# Mutating a minibinder against a tapeworm DH domain-containing protein

The surface this binder covers is mostly helical, with methionines, phenylalanines and other hydrophobic side chains lying among charged and polar ones. It belongs to a DH domain-containing protein from Cyclophyllidea, an order of tapeworms. Every statement about binding below comes from a prediction, and the structures too are computed rather than measured.

Target sequence: MSTSRDSLLEYRQQPLLELVHSEENYVQQLQLVRDTYMTVVSTQHFLTTTPSLLRSESCCSERSSTLSNRPSPETSLSPLQPIPTPPAELANRWRIIWGNWVQLTEWHSQFVEKLKRAVHEQPDDVPRLFLNSQSRLRQMYMKYCENYPKAVILVAPFKTYFEELRRAFFDKNDILSRLMQPIQRVTRYQLPMMEALKLTEQAGTDEAATWRAAVIVLKNLPNDVQLMLEVSAQILIFFILN

Starting binder sequence: MEELKKEPGVPKFFAFLKDLIENAKSNRERVEYIALFVKAFEEIDGKDQNPGEGGMSYDESREEMKKLLVLLREIKAQ

In silico complex, binder last:
């Protein structure tokens, strides 16, 4: 039985919906780290250096209610337990651990909404989103990978502390797994896009060239990311030993 | 502070840095030039495949990054 063009384009929606769902999950994981681990130092430092409470209850009235909100259903992380205080050496360099995590979180939070809209309204816009984002994606992930070896070296001596912190946040992922997530994510766009490309080619529409170009971008990006990771690690190791 | 290079074009800047790496007087100096090459590689647009005479294309600079990785490992073994 020959498969019609409309049927093939309908089948194409399955890998695209998987791409959307995986992107939503990635955004949630980025937000989780931003809203838990990254806040451990900054809030404590700010409060201790400004004892005057310039943020009186009138300043806080912009919130709708007390802040004992529901936990996030996807992560179930709750700050209900005491957050262990980091050693001073670690606290002083806390921001280095995360590199440009805020930048990644903000960009992907916007990107996932564009991706969802494209998949539901005009799926042939999906490859255009990646093509139009290629320089930005590369820039952000190269920057993350340049910092990654510094983050790992900083974290490694404090494994016991980060395990206490993980338990306090009820996080199933250890700190090194969390730091690897952006690197892993960049490698995981290509398979669903390749599946969508195959179905677009079988459907015979004029869009196959655009999909093919996007797949090439998504295959090349991990190669640059891996090179940056390895070279940055070797440069760092050289300066530590010499 | 600003990057050292502004005008001649990224492809010729890569070729200049490769020359500095090859002619460095010490391994510390060589690794410092490699770090500049890596920084420039971070900033290039992946679509520039036509560098003109004396410059490096994106694909050539990526292959050079692979060679620099090997060199860094050789320096470490010394």
């Amino acid at each position: 039985m020959s498969t019609s063009r409309d049927s093939l384009l309908e089948y194409r929606q399955q890998p695209l919906l998987e791409l959307v769902h995986s992107e939503e999950n990635y955004v949630q994981q980025l937000q989780l780290v931003r809203d838990t681990y990254m806040t451990v130092v900054s809030t404590q430092h700010f409060l201790t250096t400004t004892p005057s409470l310039l943020r009186s209850e009138s300043c806080c009235s912009e919130r709708s209610s007390t802040l004992s909100n529901r936990p996030s259903p996807e992560t179930s992380l709750s700050p209900l337990q005491p957050i262990p205080t980091p050693p001073a050496e670690l606290a002083n360099r806390w921001r280095i651990i995360w590199g440009n995590w805020v930048q990644l979180t903000e960009w992907h939070s916007q990107f996932v909404e564009k991706l969802k809209r494209a998949v539901h309204e005009q799926p042939d816009d999906v490859p255009r989103l990646f093509l139009n984002s290629q320089s930005r994606l590369r820039q952000m992930y190269m920057k993350y990978c340049e910092n990654y070896p510094k983050a790992v070296i900083l974290v490694a001596p404090f494994k016991t502390y980060f395990e206490e912190l993980r338990r306090a946040f009820f996080d199933k992922n250890d700190i090194l797994s969390r730091l690897m997530q952006p690197i892993q994510r960049v490698t995981r766009y290509q398979l669903p896009m390749m599946e969508a490309l195959k179905l677009t080619e079988q459907a015979g529409t004029d869009e196959a060239a655009t999909w093919r170009a996007a797949v090439i971008v998504l295959k090349n990006l991990p190669n640059d990311v891996q090179l940056m990771l390895e070279v940055s690690a070797q440069i760092l190791i050289f300066f530590i030993l010499n | 502070m600003e990057e050292l290079k502004k005008e001649p074009g990224v492809p010729k800047f890569f070729a200049f840095l490769k020359d500095l790496i090859e002619n460095a007087k010490s391994n510390r100096e060589r690794v410092e030039y490699i770090a500049l090459f890596v920084k420039a590689f971070e900033e290039i647009d992946g679509k520039d495949q036509n560098p003109g005479e004396g410059g490096m294309s994106y694909d050539e600079s990526r292959e050079e990054m692979k060679k620099l990785l090997v060199l860094l490992r050789e320096i470490k073994a010394q």

The 78-residue binder meets the target through helix 3, helix 4 and the loop between them. Each design mutates the best sequence so far, called the template, and is compared with it. Residues numbered above 78 always belong to the target.

## Design 1: V38A

Introducing V38A into the binder raises its predicted affinity. On helix 3, valine rests against target M228, V231 and I235, whereas alanine reaches only M228. A gain from less contact suggests that valine crowds this spot. A38 enters the template.

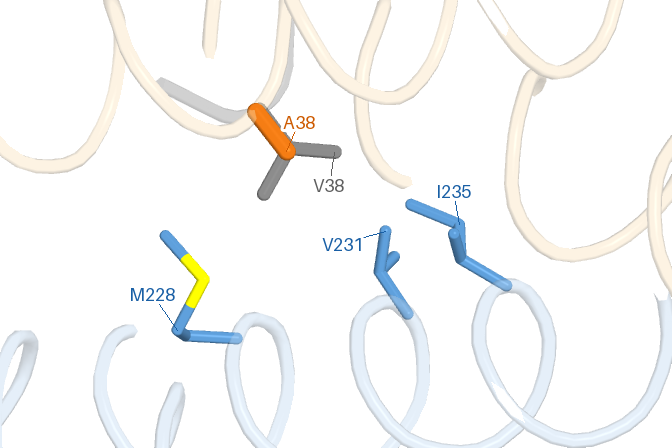
V38A beside target M228, V231 and I235, with the old side chain gray, the new one orange and target residues blue. Dashes in these pictures mark polar contacts in a single prediction; the text counts only contacts that most of the models share.

## Design 2: G46P

The computed outcome for G46P, relative to the template, is a gain. The loop glycine only grazes target R138, while proline lays its ring against it. Proline also restricts the backbone, so it may steady the loop as well as add contact. P46 is kept.

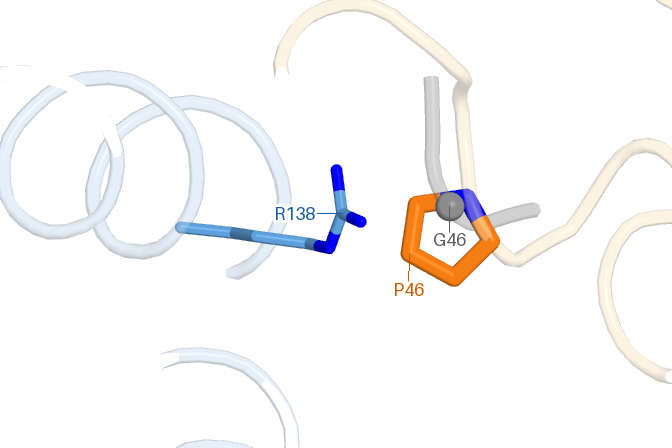
G46P beside target R138.

## Design 3: V31F

The binder is altered by V31F, and its modelled grip loosens. Either side chain at this helix 3 position meets target I235, F238 and F239, but with phenylalanine present, binder I75 loses touch with F238. The ring gains no partners and may disturb the packing around it. V31 stays.

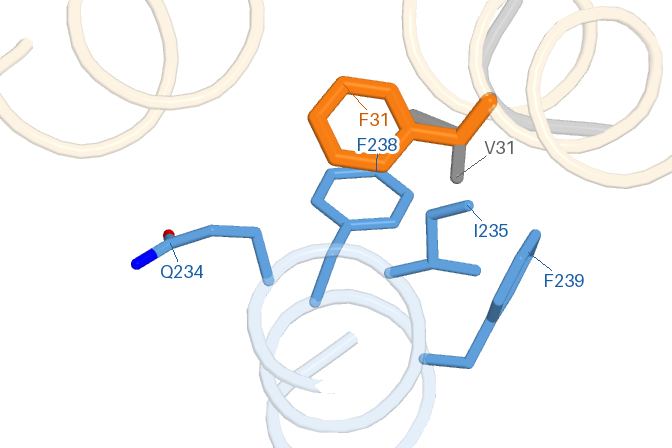
V31F with target Q234, I235, F238 and F239.

## Design 4: A38F and Y58H

After A38F and Y58H, the binder is predicted to hold on far more loosely than the template does. F38 extends beyond target M228 to E146, V231 and S232, while binder L72 parts from V231. On helix 4, H58 preserves tyrosine's hydrogen bond to target D224 but not its packing.

Crowding at position 38 would agree with design 1, though the histidine may share the blame. Neither mutation is kept.

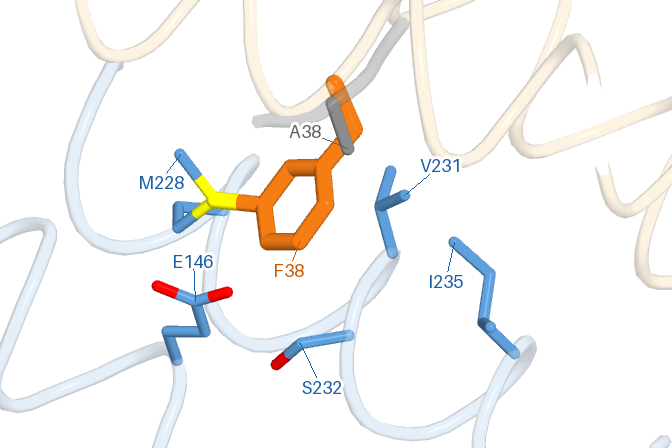
A38F among target E146, M228, V231, S232 and I235.

## Design 5: R62K and L72V

With R62K and L72V, the binder is expected to bind less tightly. Both lie on helix 4. Lysine maintains arginine's salt bridge to target D224, while valine retains target Q234 and I235 but falls short of V231. Elsewhere, binder N27 and R28 lose target F238, and binder F41 picks up L227.

The shorter side chain at 72 is a plausible cause, but it is not tested alone. The template stands.

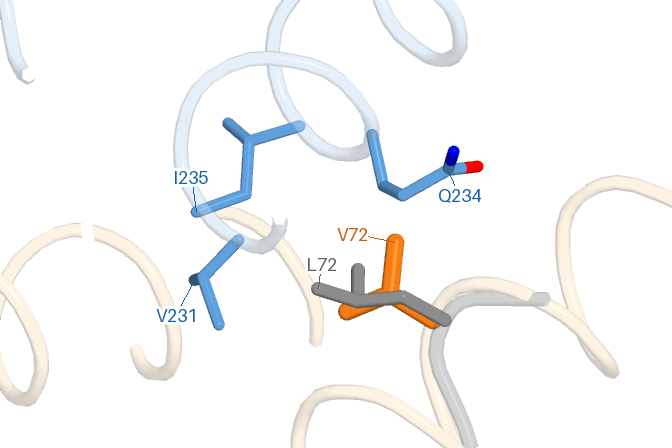
L72V with target V231, Q234 and I235.

## Design 6: A35T and F41R

Following A35T and F41R, predicted binding is greatly reduced. On helix 3, A35 sits against target I235, which threonine hardly contacts. R41 keeps the backbone hydrogen bond to target R138 but trades phenylalanine's packing against M142 and D224 for a salt bridge to D224. Among other shifts, binder R28 and E32 lose target F238 and F239 respectively, and binder Y58 gains a hydrogen bond to R138.

A salt bridge may be poor compensation for a well-seated aromatic ring, although the polar, branched threonine could also be costly. Both are dropped.

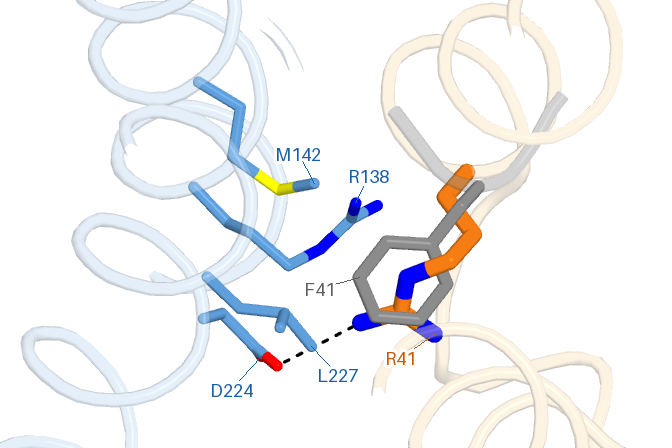
F41R with target R138, M142, D224 and L227.

## Design 7: E42G and K76N

Introducing E42G and K76N raises the binder's computed affinity. On helix 3, E42 touches target M142, K143 and M228 but holds its negative charge near target E146. Glycine gives up that packing and removes the charge. On helix 4, K76 contacts only target I237, whereas asparagine adds F238 and hydrogen bonds to both the backbone and side chain of Q234.

Relief of repulsion, the new hydrogen bonds or both could account for the gain. Both mutations join the template.

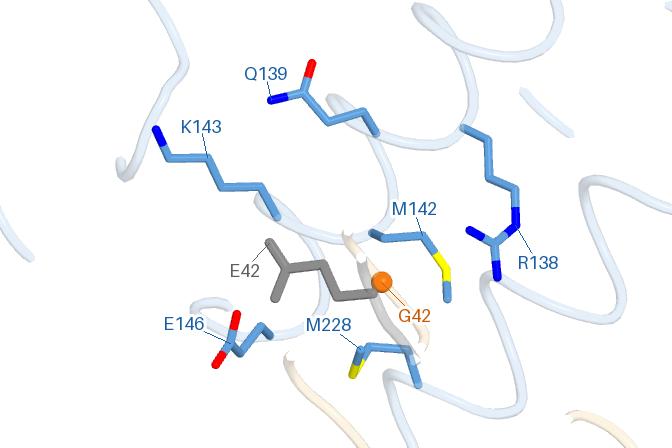
E42G with target R138, Q139, M142, K143, E146 and M228.

## Design 8: F13Y

Against the template, the predicted outcome for F13Y is a wash. Position 13 lies on helix 2, and neither ring makes lasting contact with the target, so the added hydroxyl has no evident partner there. F13 stays.

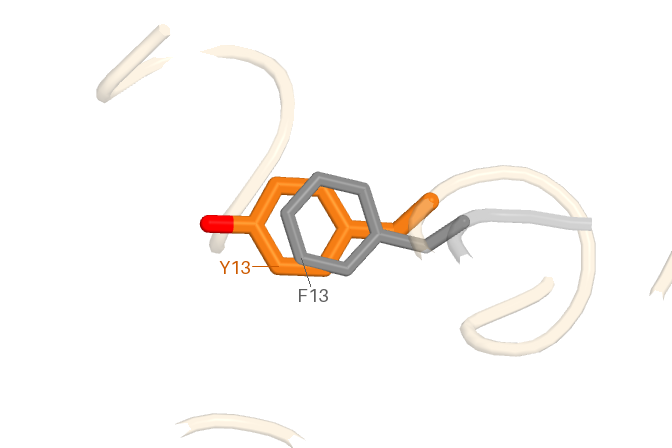
F13Y, with no target residue near enough to draw.

## Design 9: I44E

The I44E mutation leaves the binder's modelled grip about as it was. This loop residue hydrogen bonds to target R138 through the backbone, an interaction glutamate preserves. The new negative charge forms no salt bridge with the arginine, a reminder that nearby opposite charges need not pair. The template keeps I44.

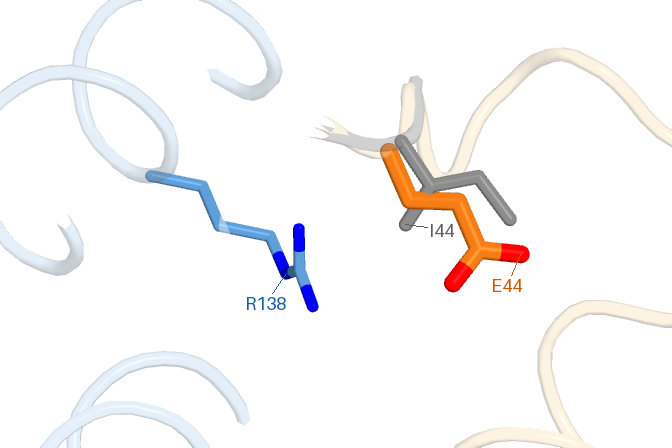
I44E beside target R138.

## Design 10: P8L and F14L

After P8L and F14L, the binder is predicted to hold the target more tightly than the template does. These positions, on helices 1 and 2, have no consistent target contact before or after. Elsewhere, binder I34, K39 and Y58 gain packing against target I235, E146 and D224 respectively.

Leucine generally suits a helix better than proline, and either mutation might adjust how the binder's helices settle, but direct contacts do not explain the result. Both are carried forward.

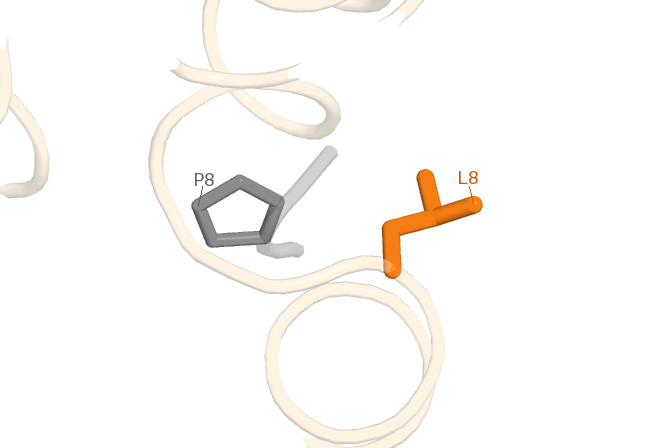
P8L, with the old binder overlaid on the new pose and no target residue near enough to draw.

## Design 11: A38Y and M65Y

With A38Y and M65Y, the binder is expected to bind far less tightly. Where alanine touches only target M228, Y38 also presses against M142, E146, V231 and S232, hydrogen bonding to the backbones of the first two. On helix 4, Y65 adds target M228 to methionine's partners, L227 and V231. Meanwhile binder I34, K39 and K47 lose their packing against target I235, E146 and Q134 respectively.

Two large rings converging on M228 and V231 may prop the surfaces apart, though their separate effects are unknown. Neither is kept.

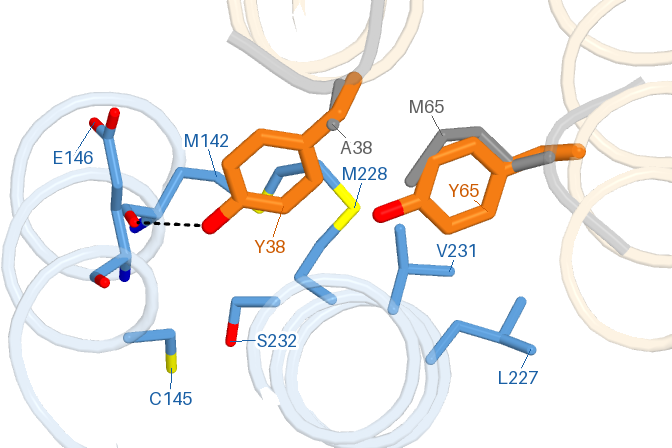
A38Y and M65Y among target M142, E146, L227, M228, V231 and S232.

## Design 12: V31I and E32D

Following V31I and E32D, computed binding is essentially unaltered. On helix 3, isoleucine keeps target F238 and F239 but loses I235, and the shorter aspartate only brushes F239, where glutamate lies against it. Both mutations preserve the side chain's character, which may be why they are tolerated together. The template is unchanged.

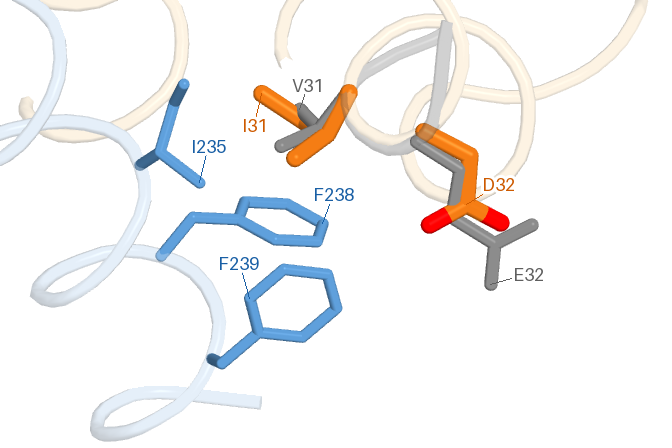
V31I and E32D with target I235, F238 and F239.

## Design 13: R28E

Introducing R28E keeps predicted affinity about level. On helix 3, arginine leans on target F238 and F239, and glutamate on F238 alone. Neither forms a salt bridge with the target, so the sign of the charge seems to matter little here. R28 stays.

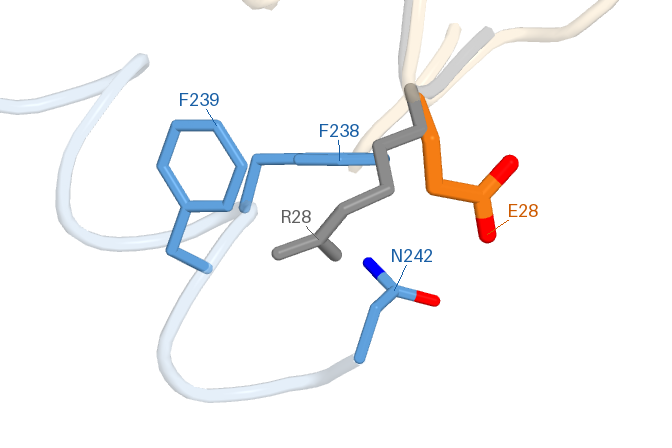
R28E with target F238, F239 and N242.

## Design 14: R73N

The modelled outcome for R73N is neither a gain nor a loss. This helix 4 position gives up a salt bridge to target E230 and acquires a hydrogen bond to Q234, which it continues to lie against. One polar interaction may replace the other, or neither may contribute much. R73 remains.

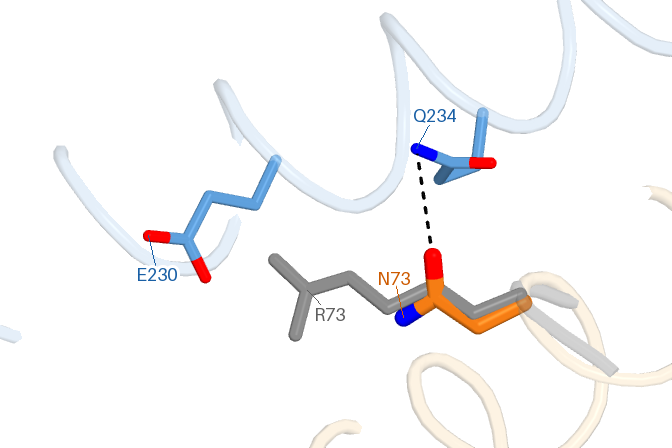
R73N with target E230 and Q234.

## Design 15: G42A

The binder is altered by G42A, and its predicted grip stays much the same. Alanine preserves the backbone hydrogen bond to target R138 and adds contact with M142. There appears to be room for a methyl group here, but little reward for it. The template keeps G42.

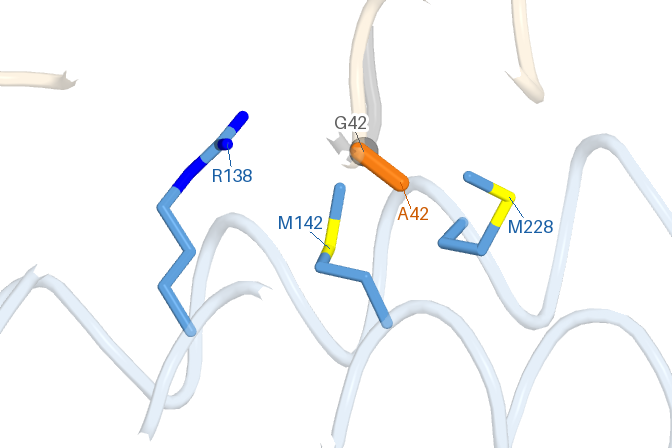
G42A with target R138, M142 and M228.

## Design 16: M65W

After M65W, the binder is expected to hold on more loosely than the template does. Tryptophan retains target L227 and V231 and extends to M142 and M228, but binder I34 comes away from target I235. The rigid double ring may be too bulky for a space that flexible methionine fits. M65 stays.

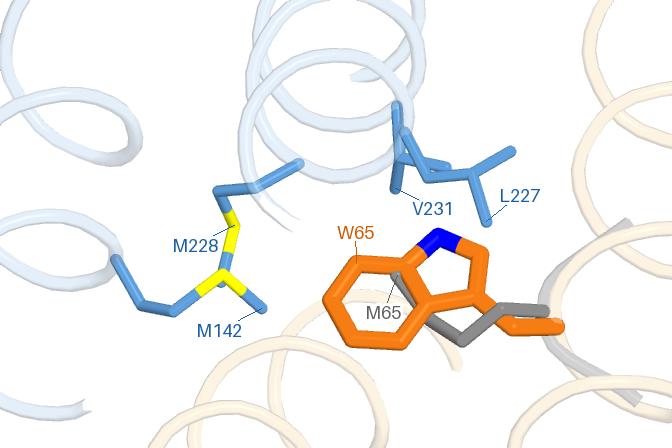
M65W with target M142, L227, M228 and V231.

## Design 17: M65L

With M65L, the binder is predicted to bind about as tightly as the template. Leucine meets the same target residues as methionine, L227 and V231, consistent with a site suited to medium-sized hydrophobic side chains. Binder I34 loses target I235 here too, so that loss alone is unlikely to explain the tryptophan result. M65 is retained.

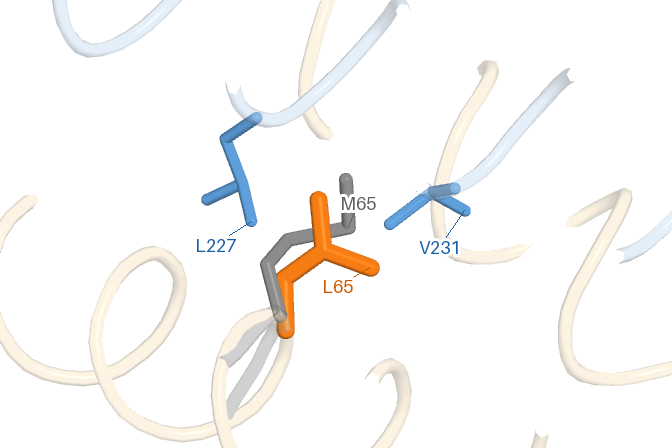
M65L with target L227 and V231.

## Design 18: R62Y

Following R62Y, modelled binding is about the same. In this template, R62 on helix 4 no longer makes its earlier salt bridge and only skims target D224 and L227. Tyrosine settles against both, but binder F41 loses its contact with D224, so the changes may cancel. R62 stays.

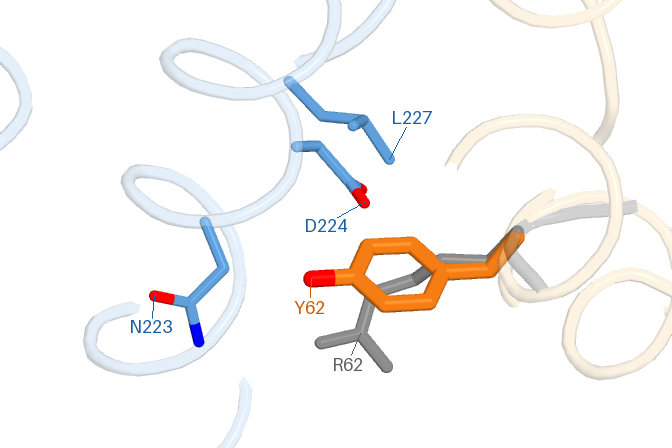
R62Y with target N223, D224 and L227.

## The resulting binder

The best design overall is design 10, which carries P8L, F14L, V38A, E42G, G46P and K76N. Its predicted binding is far better than that of the starting sequence, and its interface is modelled with confidence.

Final binder sequence: MEELKKELGVPKFLAFLKDLIENAKSNRERVEYIALFAKAFGEIDPKDQNPGEGGMSYDESREEMKKLLVLLREINAQ

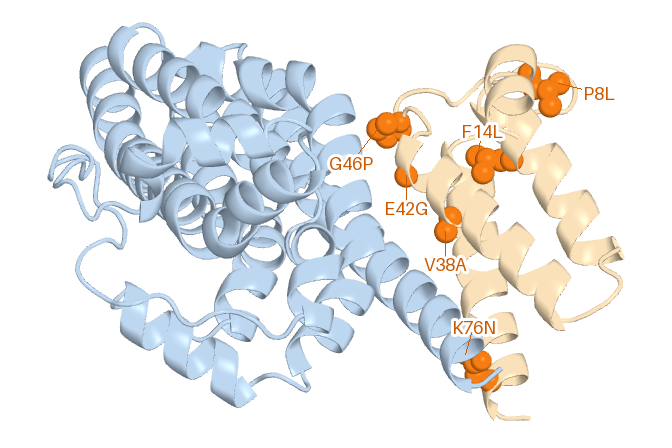
The whole final complex, with the target pale blue, the binder pale orange and side chains that differ from the start as orange spheres.

## What this target wants from a binder

The predictions favor closely fitted hydrophobic side chains along the target stretch from L227 to F239. Binder positions 31, 34, 35, 38, 65, 69, 72 and 75 supply this surface. Alanine is the best residue tried at 38, methionine or leucine suits 65, and valine suits 31, where isoleucine also seems tolerated. A35, F41, Y58 and L72 look worth preserving, although each is changed only alongside another mutation.

Around this core, the predictions favor proline at binder position 46 against target R138, which also receives backbone hydrogen bonds from positions 41, 42 and 44. A small, uncharged residue at 42 is favored together with an asparagine at 76 that hydrogen bonds to target Q234. Leucines at 8 and 14 help as a pair, apparently indirectly, while positions 13, 28, 44, 62 and 73 tolerate the single mutations tried.

The modelled results argue against large aromatic residues at binder positions 31 and 65, and probably at 38. More tentatively, they argue against arginine in place of F41 and a negative charge near target E146. On this surface, a side chain that touches more of the target often does so at the expense of its neighbors' fit.